The target is a serine hydrolase domain-containing protein from Nectriaceae.

Target sequence: MVPSQQDIFCSSRHIDCILPDESLLLPRLLCLHGGGTNALIFHAQCRAIRARLDKTFRFVFINAPYFSHPGPDVESVYAEWIPFRSWKRPGYAFDNDSSQFSFTDEEEIEKIDQCLATAMNRDDEAGGRGPWVGLLGFSQGANMAASLLRRQQTRKKDAQLRAPTAAVLEANFRFAVLMAGCGPLLWMRYDVTGDELEREKYERLYLPTLHVHGLRDEKIAKHRELVQFCRADTARVLEWDGDHRIPIKSADVAKLVDGIILTAKETGVFLK

Starting minibinder sequence: SKERSFAELSIKVFEEYGDHDDPEFRKLFAEMKAAFDAGDYKQALSVYYEIEALGLSPAVEAGLEKAAEEVQAM

Here is the predicted structure of the unmutated complex.
């Protein structure tokens, strides 16, 4: 079959020839890397997933807005893939509270949204035309993906309060793939009343999610806790015999790919 | 190497746009340049991450974005 042609596309100069870009019309996944990595690293980390799904989705890998130190174990493989990026500004400390949400200021929310919108617009300018249908994230990027999906859920209920001004705010993501994700979710709104916040604090994420957990990941308890912020009837969990990484073994990747397809299919993405 | 190239470009960005009125920035930037001049590019980048932790102005961020693009294209 054709999976070897996908490998020929890695960043070498010899792939400069024009390839018919059949992915331009495919539904798009916004791919959010882990903290202390970047879009190129995440693209490489997802090579097995991409090889199985590149006729199904257009994967759009973007860089987070902040520069950062390399993440754990990044320098052993990706030392020359500098610079590294993060979704959290320098000096940010995770809240150890088990609450669903963590808060930040308007400036940070706007910087993240501008970063996402710029990257999404860049893909439009490159000829991408498929609908934005999902978010795919690893670790810190999974936290960001879940946070964005949760905000979108509120926006759907509250549409008259928004003026659509950025691509990320206009997108209709239907699901998220959350690999090694942890809470709390980032509260991505700054213009809410105390009554709105109190109501939303207890509402679970009902938009479909696929949660991927390495059983030997030190944060497995936190990954499982994130699932508790989702409704049981919309969250799918895949646990595999691995650590804090993206599956690469054929059997694990096959299950992950099946889970992604099933989750997407349940949202109607393949109907139109 | 890409480490050397990013360190070199980052030094140019900090020279032009850095907050040279900030004593902590001045101290770290001098350390970064000294490590770079000694050929210790890993140390120069280690200090770069300390400068990053101080908070970057929009001008510095824009310059570092250009530097990152140049290095990634190498």
């Amino acid at each position: 079959m054709v999976p070897s042609q996908q490998d020929i596309f890695c960043s070498s100069r010899h792939i400069d020839c024009i390839l018919p870009d059949e992915s331009l019309l495919l539904p798009r996944l916004l791919c959010l890397h882990g903290g202390g990595t970047n879009a190129l690293i995440f693209h490489a980390q997802c090579r097995a997933i991409r090889a199985r799904l590149d006729k199904t989705f257009r994967f759009v890998f973007i860089n987070a807005p902040y520069f950062s130190h390399p993440g754990p174990d990044v320098e052993s493989v990706y030392a020359e893939w500098i610079p590294f990026r993060s979704w959290k500004r320098p000096g940010y400390a995770f809240d150890n509270d088990s609450s669903q949400f963590s808060f930040t200021d308007e400036e940070e929310i706007e910087k993240i949204d501008q970063c996402l919108a710029t990257a999404m617009n860049r893909d439009d300018e490159a000829g991408g035309r498929g609908p934005w249908v999902g978010l795919l994230g690893f670790s810190q990027g999974a936290n960001m993906a879940a946070s964005l999906l949760r905000r979108q859920q509120t926006r759907k209920k509250d549409a008259q309060l928004r003026a659509p001004t950025a691509a990320v705010l206009e997108a209709n993501f239907r699901f998220a793939v959350l690999m090694a994700g942890c809470g709390p979710l980032l509260w991505m709104r700054y213009d809410v009343t105390g009554d709105e916040l109190e109501r939303e604090k207890y509402e679970r994420l009902y938009l479909p999610t696929l949660h991927v957990h390495g059983l030997r990941d030190e944060k497995i308890a936190k990954h499982r806790e994130l699932v508790q912020f989702c409704r049981a009837d919309t969250a799918r969990v895949l646990e595999w015999d691995g650590d804090h990484r993206i599956p690469i073994k054929s059997a694990d990747v096959a299950k992950l790919v099946d889970g992604i397809i099933l989750t997407a299919k349940e949202t109607g993405v393949f109907l139109k | 190497s890409k480490e050397r190239s990013f360190a070199e470009l980052s030094i140019k960005v900090f020279e032009e746009y850095g907050d040279h009125d900030d004593p902590e920035f001045r101290k770290l930037f001098a350390e970064m340049k000294a490590a770079f001049d000694a050929g210790d590019y890993k140390q120069a980048l280690s200090v770069y991450y300390e400068i990053e932790a101080l908070g970057l102005s929009p001008a510095v961020e824009a310059g570092l974005e250009k530097a990152a693009e140049e290095v990634q294209a190498m």

Every structure and binding outcome described here is a computational prediction, not a measurement.

## Trial 1: positions 2 and 65

The binder gets glutamate in place of Lys2, which grazes the target's Glu80 and Ile82, and aspartate in place of Glu65, which forms a salt bridge with the target's Arg85. Does predicted affinity rise or fall relative to the starting design, the first incumbent?

It falls, and the incumbent stays. The variant cannot be placed reliably on the target. Glu2 might repel Glu80, or the shorter Asp65 might miss Arg85.

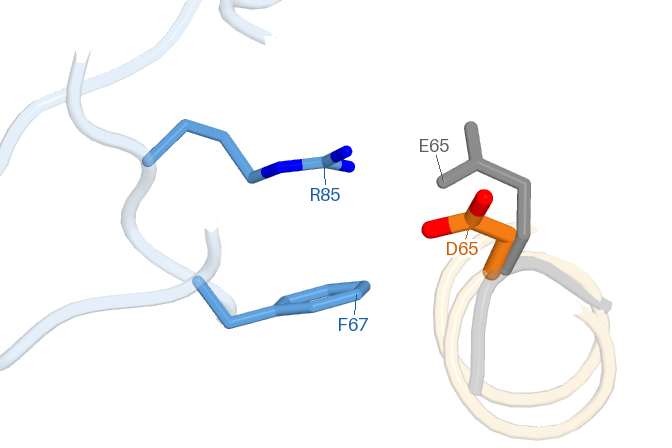
Aspartate in place of Glu65, overlaid on the earlier design's pose, with the old side chain gray, the new one orange and the target's Phe67 and Arg85 blue. Throughout, dashed lines are the polar contacts of just the one model drawn; some don't hold up in repeat predictions, and the text doesn't count them.

## Trial 2: position 52

Tyrosine goes in place of Glu52, on the binder's third helix, which rests against the target's Phe67 and hydrogen-bonds to the backbone of Ser68. Which way, if any, does predicted binding move?

Upward, and this variant becomes the incumbent. Tyr52 hydrogen-bonds to the backbone of the target's Phe67 and packs against Phe67 and Pro90. A ring probably suits these nonpolar loop residues better than a carboxylate does.

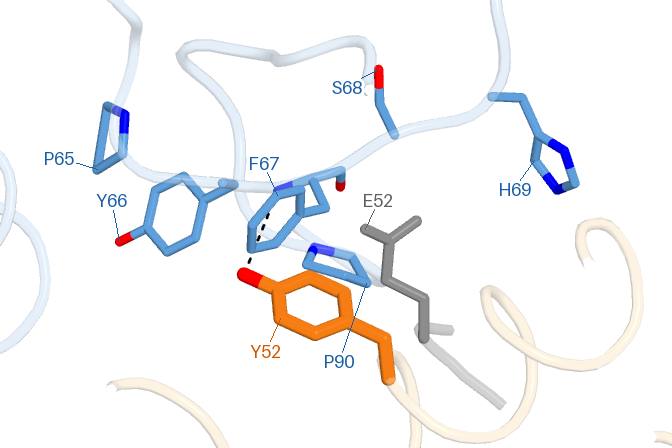
Tyrosine in place of Glu52, with the target's Pro65 to His69 and Pro90.

## Trial 3: positions 45 and 52

The binder gets glutamine in place of Leu45, which lightly contacts the target's Ile82, and arginine in place of Tyr52, the ring against Phe67 and Pro90. Where is this variant predicted to stand?

Far behind the incumbent, so it is dropped. No dependable pose emerges. Both substitutions put polar groups beside nonpolar target residues, and either could be responsible.

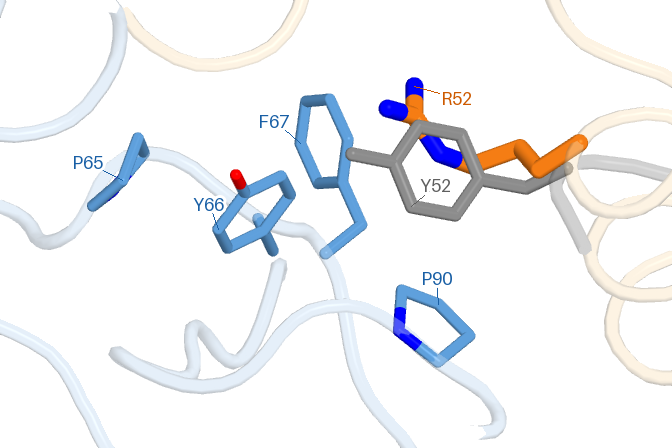
Arginine in place of Tyr52, with the target's Pro65, Tyr66, Phe67 and Pro90.

## Trial 4: position 37

Alanine goes in place of Asp37, a second-helix residue with no lasting target contact. Would a colleague be right to expect weaker binding?

No, predicted binding is comparable, and the incumbent stays. Ala37 also lies clear of the target, which probably explains the indifference.

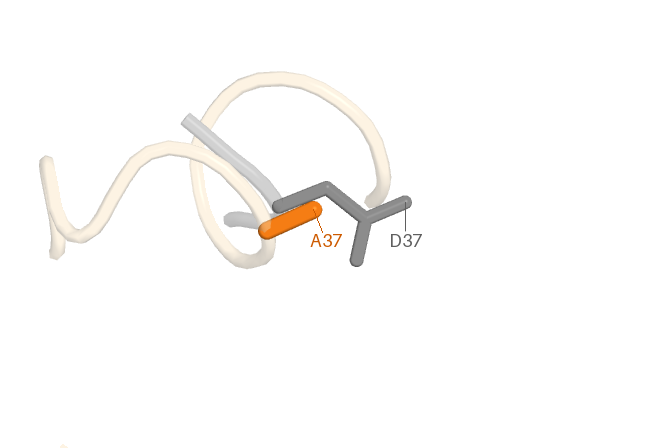
Alanine in place of Asp37, with no target residue near enough to draw.

## Trial 5: positions 6 and 48

The binder gets tryptophan in place of Phe6, which lies on the first helix against the target's Ile82 and Pro83, and phenylalanine in place of Tyr48, which contacts the target's Phe67. How should this variant rank in predicted binding?

Far above the incumbent, which it replaces. Trp6 retains Ile82 and Pro83 and also reaches Phe67, while Phe48 stays against Phe67. The binder's Glu3 also no longer sits near the like-charged Glu80 of the target. The larger ring plausibly bridges two target loop segments, though this trial cannot divide the credit.

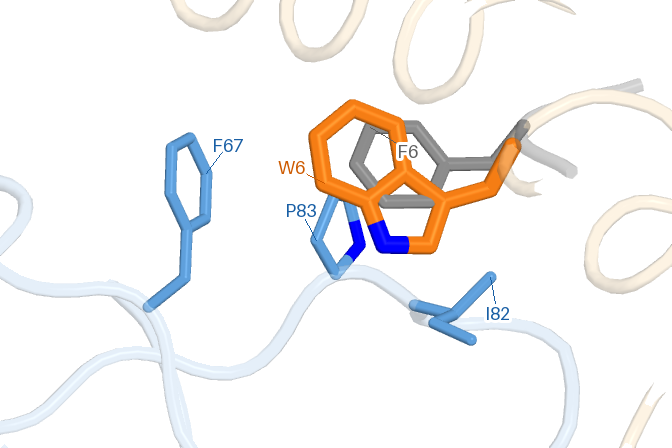
Tryptophan in place of Phe6, with the target's Phe67, Ile82 and Pro83.

## Trial 6: positions 6 and 49

Leucine goes in place of Trp6, which spans the target's Phe67, Ile82 and Pro83. Asparagine goes in place of Tyr49, which lies along the target's Phe67, Ser68 and His69 and hydrogen-bonds to the Ser68 backbone. Is affinity predicted to be gained or lost?

Lost, by a wide margin, so neither substitution is kept. Leu6 reaches only Ile82, Asn49 only His69, and the binder's Tyr52 loses its hydrogen bond to Phe67. The smaller side chains probably leave too much of the patch uncovered.

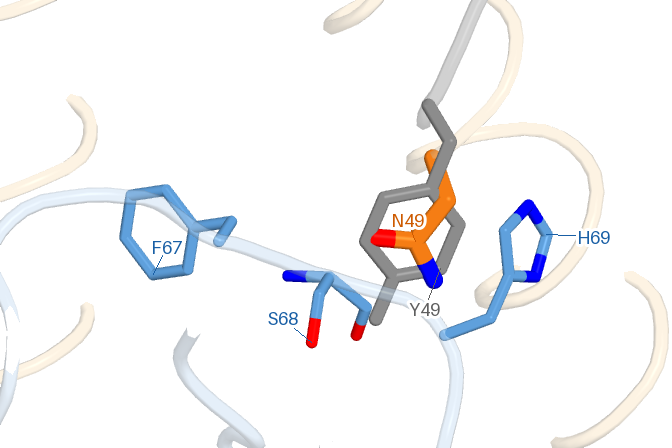
Asparagine in place of Tyr49, with the target's Phe67, Ser68 and His69.

## Trial 7: position 6

Phenylalanine goes in place of Trp6, the binder's link between the target's Phe67, Ile82 and Pro83. In what direction, if any, does modelled binding shift?

Downward, and Trp6 stays. Phe6 touches Phe67 and Pro83 but not Ile82, apparently being too small to cover the whole patch. This isolates a benefit of tryptophan, without settling whether Phe48 also helps.

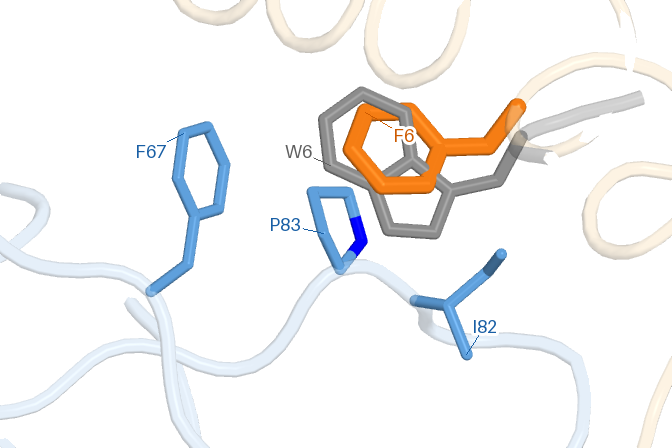
Phenylalanine in place of Trp6, with the target's Phe67, Ile82 and Pro83.

## Trial 8: positions 54 and 61

The binder gets glutamine in place of Leu54, which has no persistent target contact, and leucine in place of Glu61, a fourth-helix residue salt-bridged to the target's Lys111. Where does the prediction put this variant?

Ahead of the incumbent, so both substitutions carry forward. Gln54 remains out of contact, and Leu61 only brushes Lys111. The contacts do not explain the gain, but the salt bridge appears dispensable.

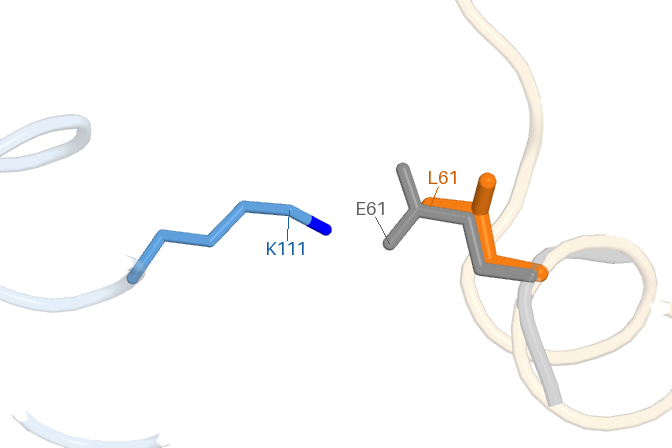
Leucine in place of Glu61, with the target's Lys111.

## Trial 9: positions 52 and 72

Phenylalanine goes in place of Tyr52, which contacts the target's Phe67 and Pro90 and hydrogen-bonds to the Phe67 backbone. Arginine goes in place of Gln72, which rests on the target's Leu40 and Pro83 and hydrogen-bonds to the Trp81 backbone. Is a colleague right to expect poorer binding?

Yes, predicted binding is weaker, and the incumbent stays. Phe52 packs against the target's Tyr66, Phe67 and Pro90, while Arg72 merely skims Leu40 and Asn63. Both positions lose their backbone hydrogen bonds, and either loss could matter.

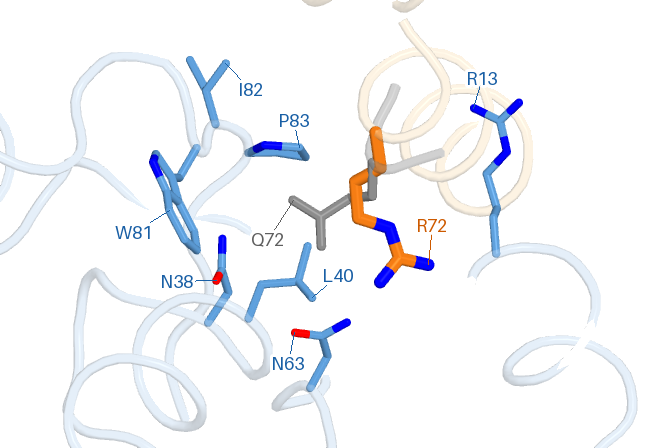
Arginine in place of Gln72, with target residues including Leu40, Asn63, Trp81 and Pro83.

## Trial 10: positions 6 and 72

The binder gets phenylalanine in place of Trp6, which covers the target's Phe67, Ile82 and Pro83, and leucine in place of Gln72, its contact with Leu40, Pro83 and the Trp81 backbone. How does predicted binding rank?

Far below the incumbent, so the variant is dropped. Phe6 again misses Ile82, although the binder's Glu3 now packs there. Leu72 only grazes the target's Leu40 and Asn63, and its side chain cannot hydrogen-bond. Phe6 alone cost less in trial 7, against an earlier incumbent, which suggests that Gln72 matters too.

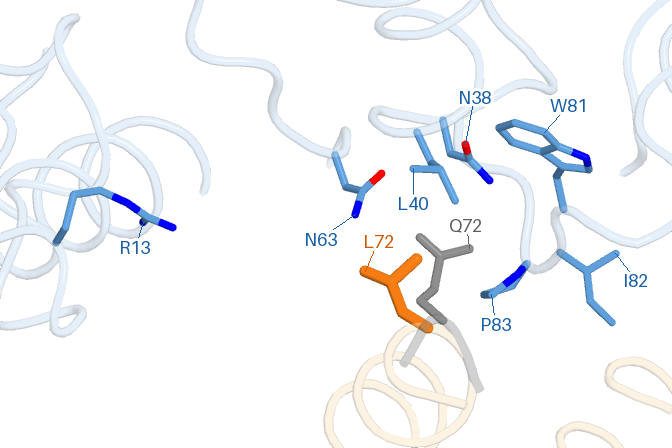
Leucine in place of Gln72, with target residues including Leu40, Asn63, Trp81 and Pro83.

## Trial 11: positions 1 and 64

Threonine goes in place of Ser1, at the binder's tip, faintly touching the target's Glu80. Tyrosine goes in place of Leu64, which sits against the target's Phe67. Does the variant gain or lose predicted affinity?

It loses a great deal, and the incumbent stays. Its position on the target is uncertain. Crowding by Tyr64 seems likelier than harm from the small terminal change, but neither is tested alone.

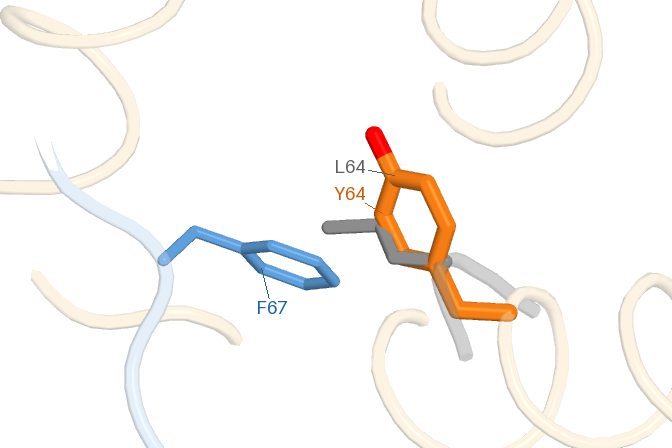
Tyrosine in place of Leu64, overlaid on the earlier design's pose, with the target's Phe67.

## Trial 12: positions 61 and 64

The binder gets alanine in place of Leu61, which brushes the target's Lys111, and phenylalanine in place of Leu64, a neighbor of the target's Phe67. Which way, if any, is binding expected to go?

Sharply downward, so both leucines stay. Ala61 makes no consistent contact, while Phe64 still meets Phe67. The contacts explain little, but together with trial 11 this hints that a ring fits poorly at position 64.

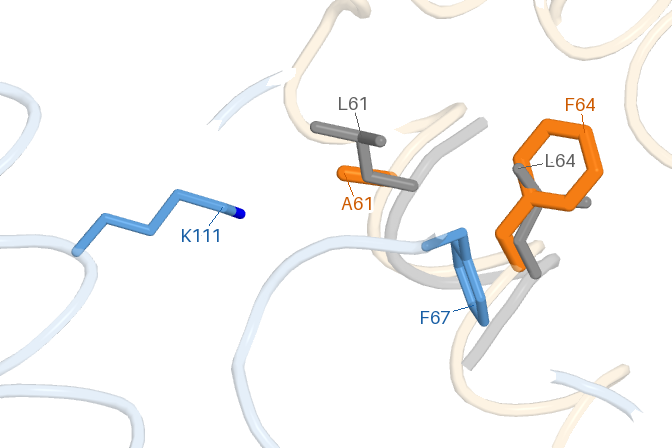
Phenylalanine in place of Leu64 and alanine in place of Leu61, with the target's Phe67 and Lys111.

## Trial 13: positions 2 and 3

Arginine goes in place of Lys2, which contacts the target's Glu80 and makes a backbone hydrogen bond with it. Arginine also goes in place of Glu3, which lies near the target's like-charged Glu75. Where does predicted binding stand?

Level with the incumbent, which stays. Arg2 keeps the hydrogen bond, and Arg3 skims the target's Glu75, Ala79, Glu80 and Ile82. The binder's Lys42 loses its salt bridge to Glu75, perhaps offsetting any relief from repulsion.

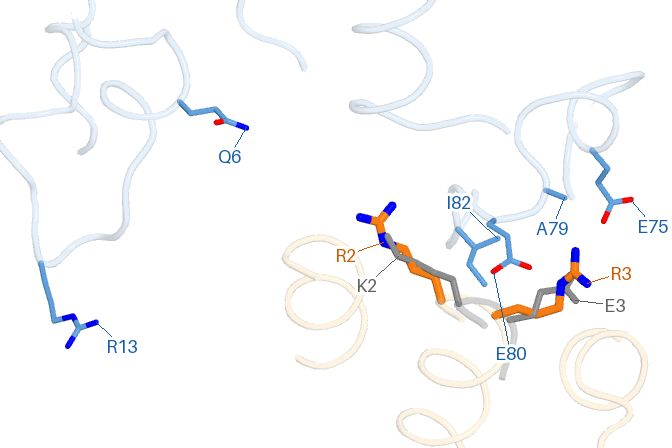
Arginine in place of both Lys2 and Glu3, with target residues including Glu75, Ala79, Glu80 and Ile82.

## Trial 14: position 49

Serine goes in place of Tyr49, which runs along the target's Phe67, Ser68 and His69 and hydrogen-bonds to the Ser68 backbone. Is it true, as a colleague might think, that this weakens binding?

In the prediction, yes, and Tyr49 stays. Ser49 contacts only His69, as Asn49 did. A short polar side chain apparently cannot replace the ring's reach along this loop.

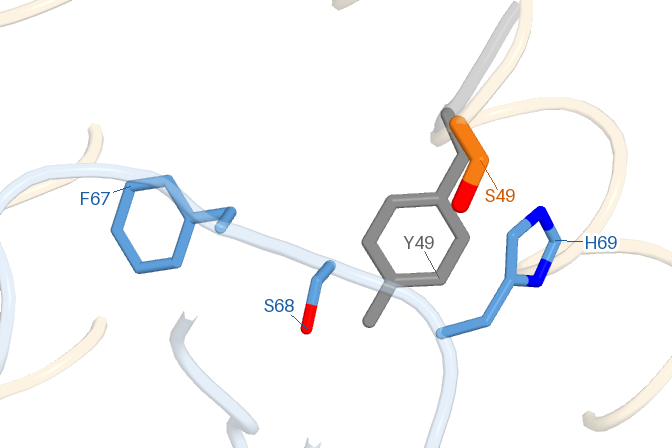
Serine in place of Tyr49, with the target's Phe67, Ser68 and His69.

## What the target wants

The best design is the incumbent from trial 8, carrying Trp6, Phe48, Tyr52, Gln54 and Leu61. It is predicted to bind far better than the start, with a confidently modelled interface.

Final sequence: SKERSWAELSIKVFEEYGDHDDPEFRKLFAEMKAAFDAGDYKQALSVFYEIYAQGLSPAVLAGLEKAAEEVQAM

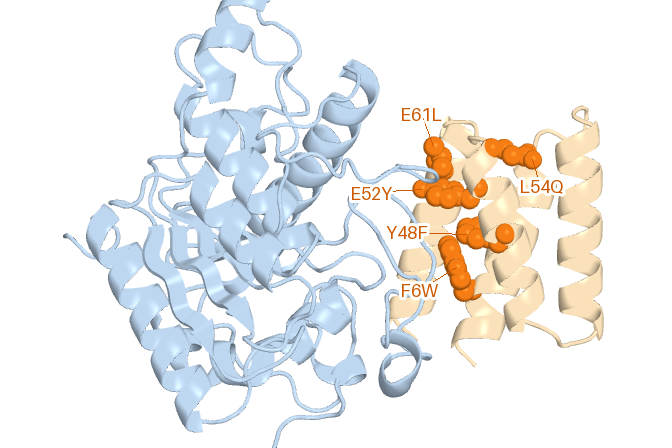
The final complex, with the target pale blue, the binder pale orange and the side chains that differ from the start as orange spheres.

The predictions favor a binder that surrounds the target's Phe67 and covers Ile82 and Pro83. Tryptophan at binder position 6 spans this patch, and tyrosines at 49 and 52 combine ring packing with hydrogen bonds to the target's backbone. Single substitutions support each of these choices. The binder's Phe48, Leu64, Ala68 and Val71 complete the nonpolar surface. Evidence from paired substitutions also favors leucine at 64, and glutamine at 72 for its hydrogen bond to the target's Trp81 backbone.

The binder's Lys42, Glu65 and Glu69 form salt bridges with the target's Glu75, Arg85 and Arg122, respectively, though none is tested alone, and extra positive charge at the binder's N-terminus brings no predicted gain. The predictions disfavor smaller side chains at 6 and 49 and, less certainly, rings at 64, polar replacements near the nonpolar patch, and substitutions that give up the backbone hydrogen bonds at 52 and 72.